User: The target is competence protein C from Haemophilus influenzae.

Target sequence: MNKQIQRLAARNGLSQHLRWEMGQKPILHLQLTGHFEKTKTFLTALLANSSQLSVSRLQFIKPEDSPLQTEIIFQLDKETK

Starting antibody Fv, numbered sequentially along each chain: VH: QVQLVQSGAEVKKPGSSVKVSCKASGGSIKSFNISWVRQAPGQGLEWMGWILLIFGVRNYAQKFQGRVIITADESSNTAYMELNSLKSEDTAVYYCAKAPIGTGPHVITLDPIRFDIWGQGTMVTVSS VL: DIVLTQTPLSLPVSLGDQASISCRSSQSLLDIDGNNVLHWYLQKPGQSPKLLIYKASNRASGVPDRFSGSGSGTDFTLKISRVEAEDLGVYFCSQSVSLIRITFGAGTKLELK

Every structure and binding outcome here is a computed prediction, not a measurement. What do heavy-chain I54A and light-chain Q27E do to affinity?

Reply: Nothing meaningful; predicted affinity holds steady. Heavy-chain position 54 only grazes target Phe36 either way. Light-chain Glu27 loses glutamine's hydrogen bond to target Lys25 and sits near the like charge of target Asp77, with no evident net cost. The starting design remains the reference, the best so far, on which variants are built.

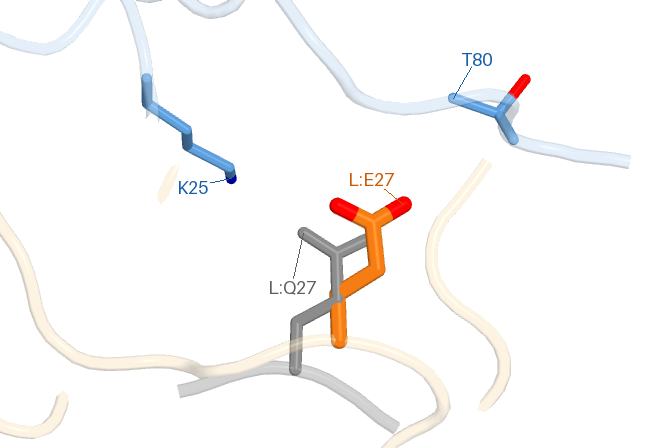
Light-chain Q27E with target Lys25 and Thr80, showing the old side chain gray, the new orange and target residues blue. The close-ups each come from a single predicted structure, whose polar contacts are dashed; some don't hold up in repeat predictions, and the text doesn't count them.

User: Is heavy-chain F55A with light-chain I100W an upgrade?

Reply: No, more of a predicted sidegrade. The small heavy-chain Ala55 keeps target Phe60 but loses Phe36, while light-chain Trp100 covers target Leu47 and Val55 as isoleucine does. Both edits may be tolerated, or their effects may cancel.

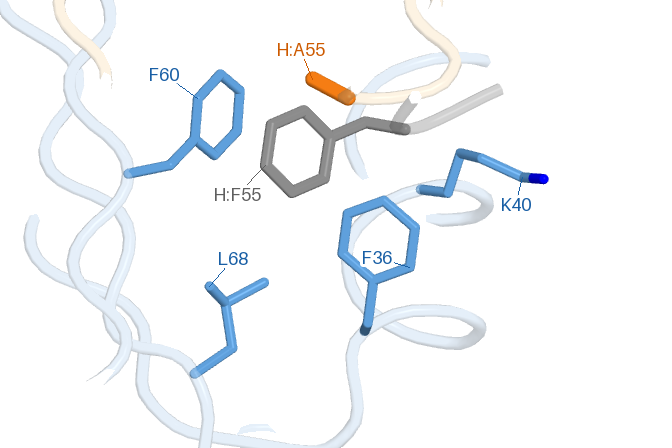
Heavy-chain F55A with target Phe36, Lys40, Phe60 and Leu68.

User: Do heavy-chain F55D and T109I improve binding?

Reply: No, they make predicted binding worse. Heavy-chain Asp55 still meets target Phe36 and Phe60, but a charge probably suits those oily rings poorly. Heavy-chain Ile109 rests against target Gln59 without threonine's hydrogen bond. Either change could be responsible.

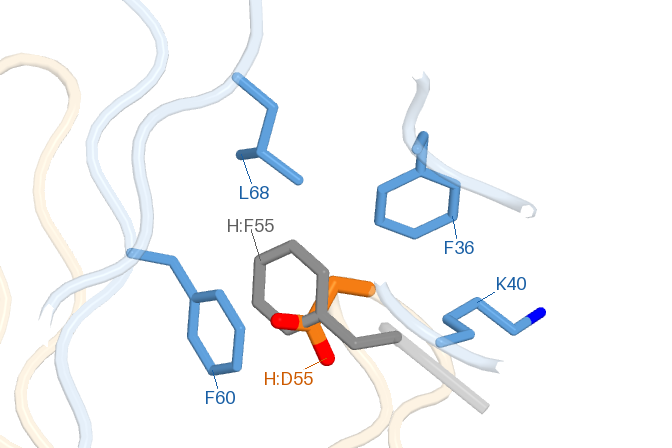
Heavy-chain F55D with target Phe36, Lys40, Phe60 and Leu68.

User: Any binding penalty from heavy-chain L110F and light-chain R101H?

Reply: Yes, a large predicted penalty, and the antibody cannot be placed reliably. In the reference, heavy-chain Leu110 pairs backbones with target Leu58, while light-chain Arg101 bonds to the target backbone at Ser51 and Leu53 and salt-bridges Asp77. Histidine, shorter and mostly uncharged, probably cannot replace that network, and phenylalanine may crowd the strand.

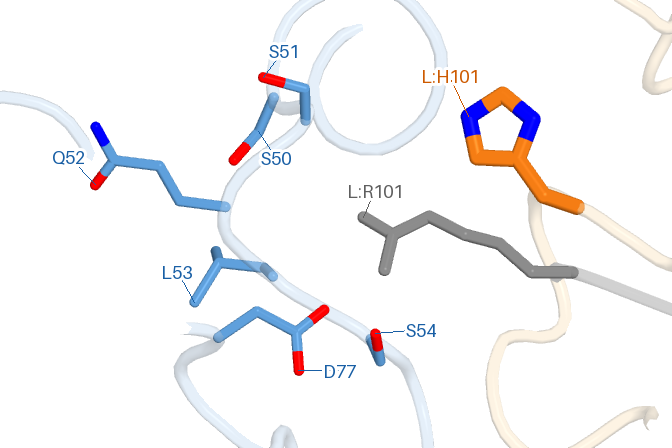
Light-chain R101H with target Ser50 through Ser54 and Asp77.

User: What do heavy-chain I54D and I108P do to affinity?

Reply: They lower predicted affinity sharply, leaving no trustworthy complex. Heavy-chain Ile108 hydrogen-bonds backbone to backbone with target Phe60, a pairing that proline, lacking an amide hydrogen, could break. Heavy-chain Asp54 might also bring an unwelcome charge near target Phe36.

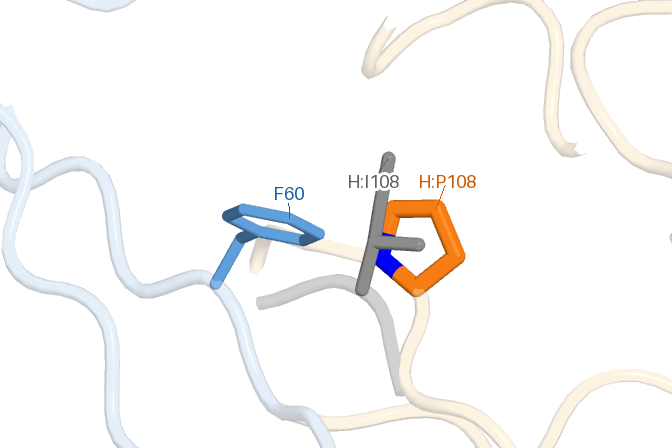
Heavy-chain I108P with target Phe60.

User: Is heavy-chain R58G with light-chain I100T an upgrade?

Reply: No, it is modelled as a sidegrade. Heavy-chain position 58 is peripheral, brushing target Thr44 before and Leu47 after. Light-chain Thr100 keeps target Val55 but releases Leu47, which heavy-chain Asn59 picks up, perhaps compensating.

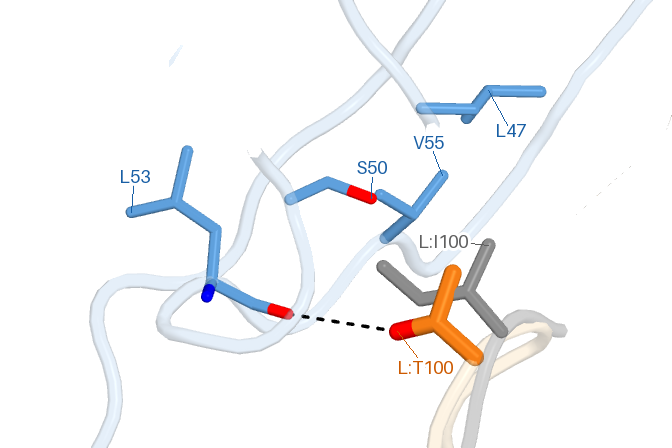
Light-chain I100T with target Leu47, Ser50, Leu53 and Val55.

User: Do heavy-chain F55I and I108Q improve binding?

Reply: Yes, predicted binding improves, and this variant becomes the reference. Heavy-chain Ile55 keeps target Phe36 and Phe60 and adds Thr39 and Lys40 on the helix. Its neighbours Ile54 and Val57 gain target Phe60 and Lys40, respectively. Heavy-chain Gln108 preserves the backbone bond to target Phe60. A branched side chain plausibly nestles between helix and strand better than a flat ring, though neither edit is tested alone.

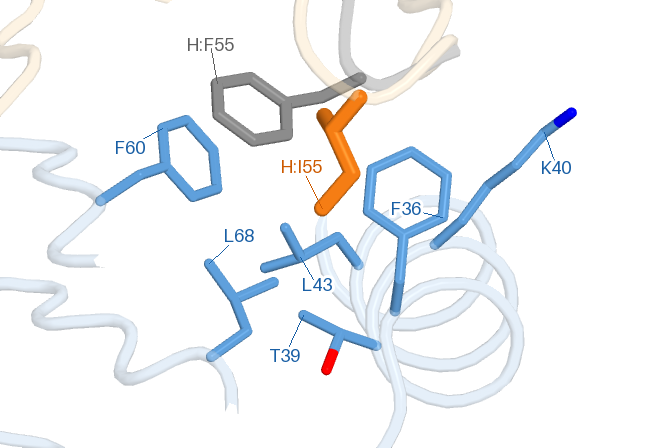
Heavy-chain F55I with target Phe36, Thr39, Lys40, Leu43 and Phe60.

User: Any binding penalty from heavy-chain I54M, H106I and L110V?

Reply: Yes, a predicted penalty. Heavy-chain Met54 and Val110 retain their positions' contacts with target Phe60 and Leu58. Heavy-chain Ile106 holds target Lys62 but loses histidine's packing against Pro63. Heavy-chain Ile55 and Val57 also lose helix contacts, so the cost may be shared.

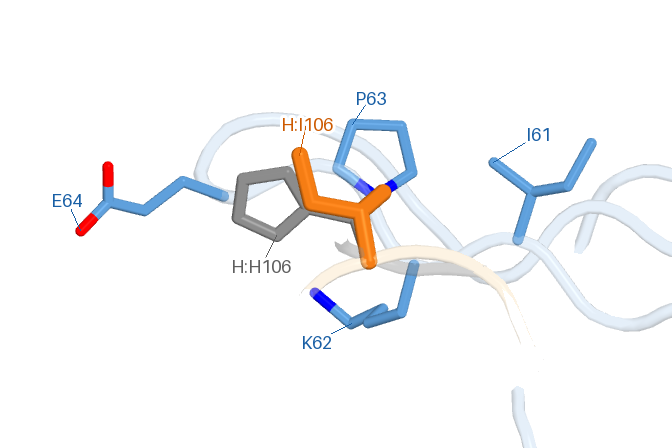
Heavy-chain H106I with target Ile61 through Glu64.

User: What do heavy-chain I55Y and light-chain L99D do to affinity?

Reply: They greatly lower expected affinity, with no dependable bound structure. Tyrosine may be too bulky where heavy-chain Ile55 meets the target helix. Aspartate puts a charge where light-chain Leu99 lies against target Val55 and Arg57, and losing that nonpolar packing may outweigh any attraction to the arginine.

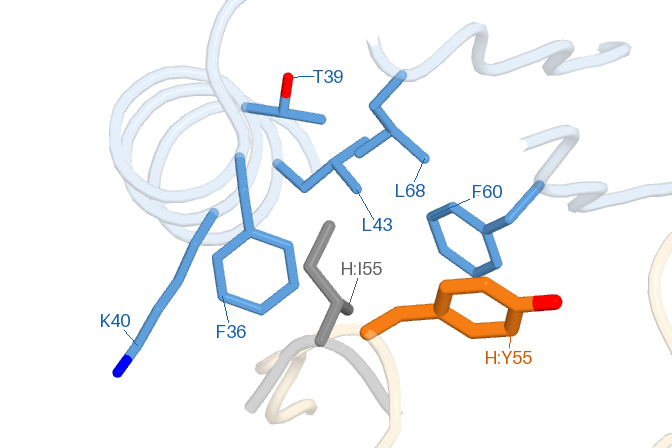
Heavy-chain I55Y, overlaid on the reference pose, with target Phe36, Thr39, Lys40 and Phe60.

User: Is heavy-chain I55P with T109I an upgrade?

Reply: No, a predicted downgrade. Heavy-chain Pro55 touches target Phe36 and Phe60 but no longer reaches Thr39 or Lys40. Heavy-chain Ile109 again forfeits the hydrogen bond to target Gln59. Both variants carrying T109I fare worse, suggesting that bond matters, although both also alter position 55.

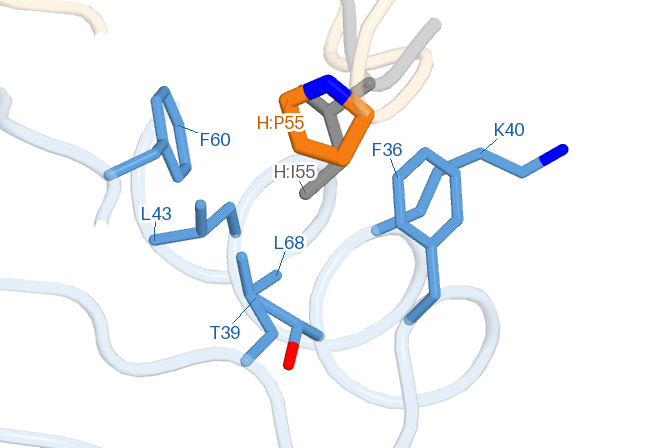
Heavy-chain I55P with target Phe36, Thr39, Lys40 and Phe60.

User: Do light-chain I32F and I100L improve binding?

Reply: Yes, modelled binding improves, and both edits join the reference. Light-chain Phe32 keeps target Ile27, Ser56 and Ile73, adding packing against Arg57 and a bond from its own backbone to Gln75. Its broad ring may suit this face of the strands. Light-chain Leu100 retains target Leu47 and Val55 but drops Ser50. Heavy-chain Asp111 also gains a salt bridge to target Arg57, so some benefit may be indirect.

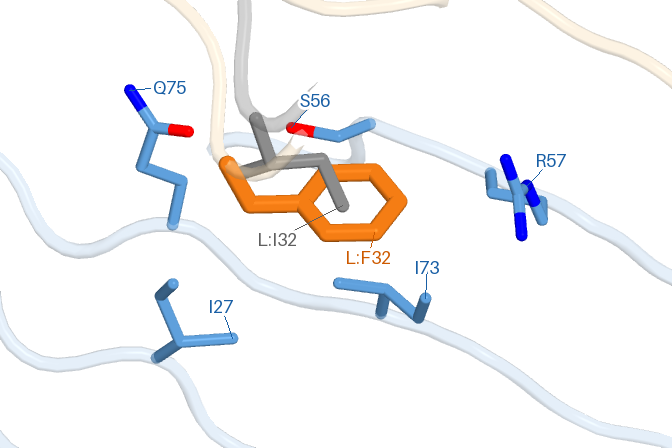
Light-chain I32F with target Ile27, Ser56, Arg57, Ile73 and Gln75.

User: Any binding penalty from heavy-chain V107T and Q108V with light-chain S98N?

Reply: Yes, a computed penalty. The more polar heavy-chain Thr107 keeps target Ile61 but loses Gln59. Heavy-chain Val108 gains packing against target Phe60, while heavy-chain Leu52 and Ile54 lose theirs. Light-chain Asn98 adds a bond to the backbone of target Leu53, apparently too little to offset those losses.

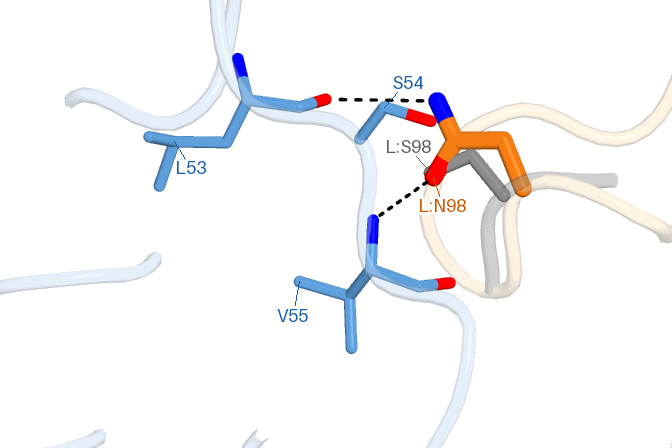
Light-chain S98N with target Leu53, Ser54 and Val55.

User: What do heavy-chain D111L and light-chain Q27K do to affinity?

Reply: They lower predicted affinity steeply. Heavy-chain Leu111 gives up the salt bridge to target Arg57 and finds no lasting partner. Light-chain position 27 goes from skimming target Asp77 to skimming Ser51 and Leu53. The antibody shifts, taking heavy-chain Ile55 off target Phe36 and Lys40. Either edit could drive that movement.

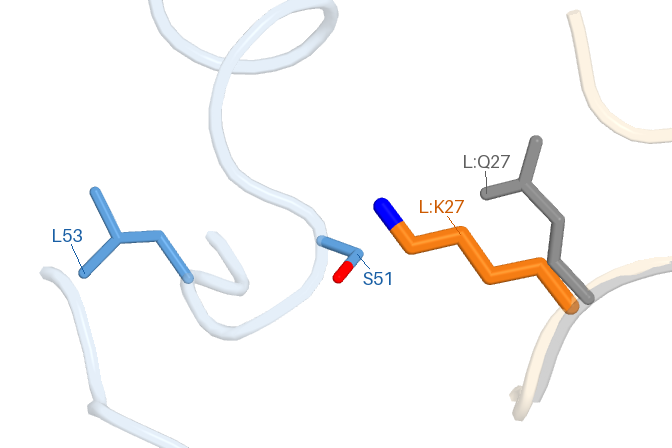
Light-chain Q27K with target Ser51 and Leu53, the reference binder overlaid on the variant's pose.

User: Is heavy-chain I55F with T109S an upgrade?

Reply: No, a large predicted downgrade. Restoring heavy-chain Phe55 sacrifices target Lys40 and Leu43. Heavy-chain Ser109, despite its hydroxyl, loses the bond to target Gln59 along with packing against Arg57, and the salt bridge from heavy-chain Asp111 disappears too. Threonine's methyl may help position this loop.

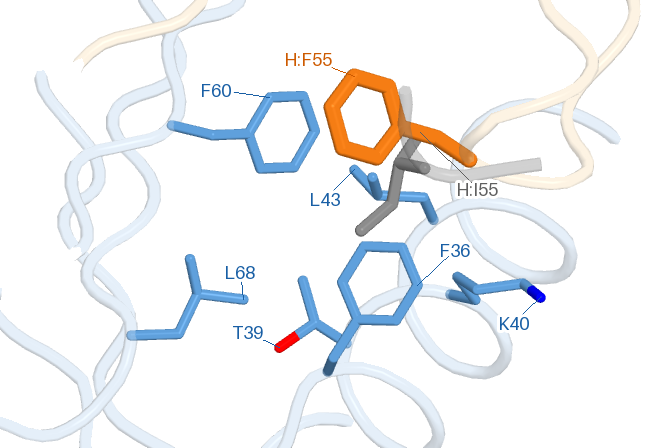
Heavy-chain I55F with target Phe36, Lys40, Leu43 and Phe60.

User: Does heavy-chain P112A with light-chain S98N and L99I improve binding?

Reply: Yes, predicted binding improves, making this the reference. Light-chain Asn98, longer than serine, bonds to the target backbone at Leu53 as well as Val55. Light-chain Ile99 keeps target Val55 and Leu58 while shedding Ser56 and Arg57, and light-chain Arg101 gains a bond to target Ser50. Heavy-chain position 112 only grazes target Ser56 either way, though removing proline may relax the loop. No single edit can take the credit.

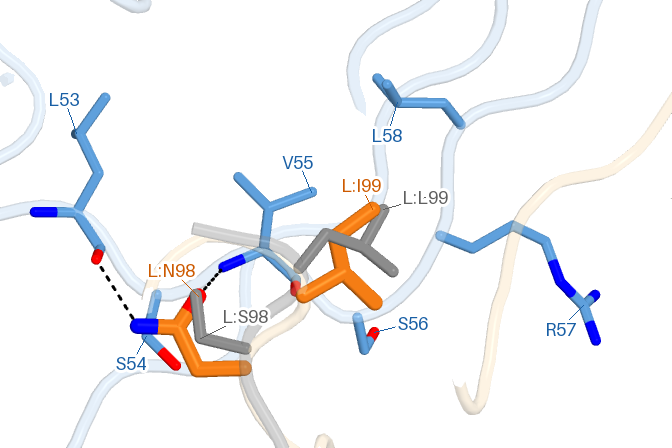
Light-chain L99I and S98N with target Leu53 through Leu58.

User: Any binding penalty from heavy-chain I54V and light-chain S28D?

Reply: None predicted, and no bonus either, so neither edit is kept. Heavy-chain Val54 meets target Phe60 as isoleucine does. Light-chain Asp28 trades a backbone hydrogen bond to target Lys25 for packing and a salt bridge, perhaps worth little because water competes for both charges.

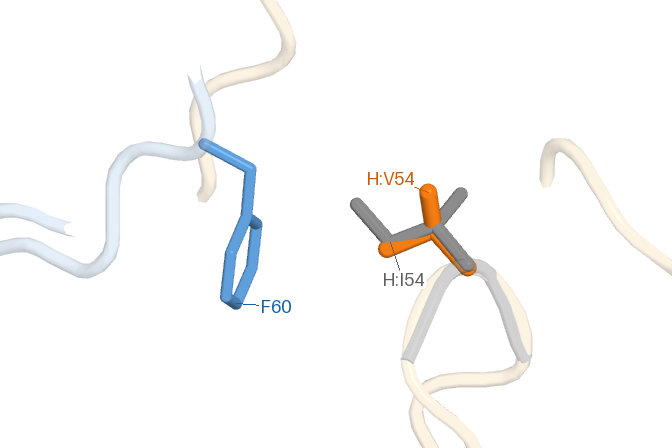
Heavy-chain I54V with target Phe60.

User: What do light-chain N98R and I99V do to affinity?

Reply: They lower computed affinity. Light-chain Arg98 bonds to target Ser54 instead of the backbone of Leu53 and Val55, possibly being too long for that spot. The smaller light-chain Val99 stays paired with target Val55 but exchanges Leu58 for Ser56, probably a poorer nonpolar contact.

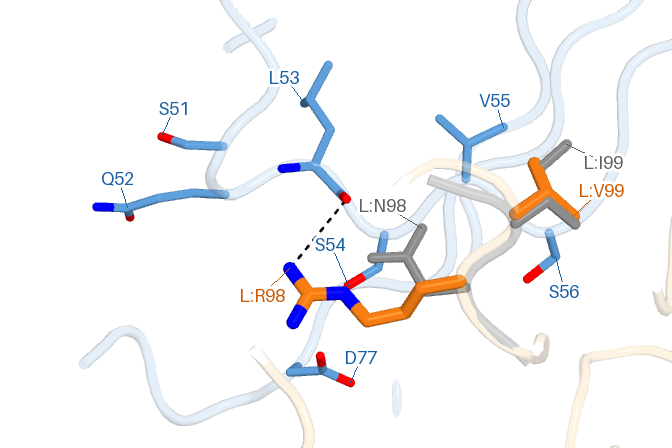
Light-chain N98R and I99V with target Ser51 through Ser56 and Asp77.

User: Is heavy-chain D111N with light-chain N98S an upgrade?

Reply: No, a predicted sidegrade, and the reference stands. Heavy-chain Asn111 still lies against target Arg57, without the salt bridge. Light-chain Ser98 loses the bond to target Leu53, but light-chain Arg101 picks up that backbone. Neither this salt bridge nor light-chain Asn98 seems essential, so the lost bridge alone is unlikely to explain the D111L variant.

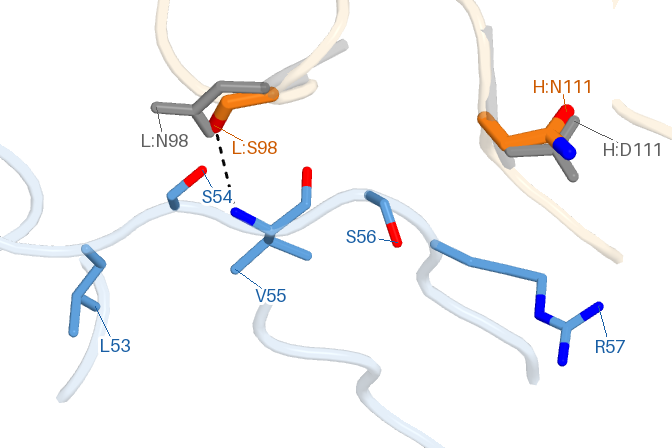
Light-chain N98S and heavy-chain D111N with target Leu53 through Arg57.

User: Which design is best overall?

Reply: The current reference, predicted to bind far better than the start. It carries heavy-chain F55I, I108Q and P112A, and light-chain I32F, S98N, L99I and I100L.

Final sequence: VH: QVQLVQSGAEVKKPGSSVKVSCKASGGSIKSFNISWVRQAPGQGLEWMGWILLIIGVRNYAQKFQGRVIITADESSNTAYMELNSLKSEDTAVYYCAKAPIGTGPHVQTLDAIRFDIWGQGTMVTVSS VL: DIVLTQTPLSLPVSLGDQASISCRSSQSLLDFDGNNVLHWYLQKPGQSPKLLIYKASNRASGVPDRFSGSGSGTDFTLKISRVEAEDLGVYFCSQSVNILRITFGAGTKLELK

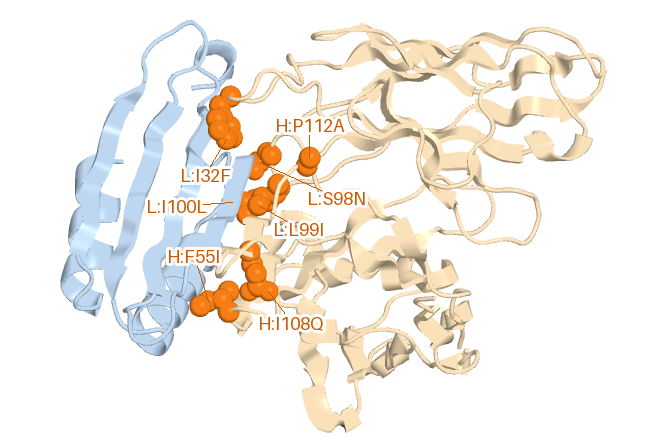
The final complex, with the target pale blue, the binder pale orange and side chains differing from the start as orange spheres.

User: What does this target want from a binder?

Reply: The predictions favor backbone pairing along the target from Val55 to Lys62, supplied by heavy-chain positions 106, 108 and 110 and light-chain position 99. Side-chain preferences are inferences, since the edits come in groups.

On the heavy chain, they favor a branched hydrophobic residue at 55, between the target's helix and its Phe60, with nonpolar neighbours. Threonine suits 109, beside target Gln59, and aspartate or asparagine suits 111, beside target Arg57. On the light chain, they favor an aromatic ring at 32, a small polar residue at 98, aliphatic residues at 99 and 100 around target Val55, and arginine at 101.

Variants predicted to bind worse suggest avoiding proline at heavy-chain 108, aspartate in the hydrophobic patches, a ring in place of heavy-chain Ile55, and replacement of heavy-chain Thr109 or light-chain Arg101.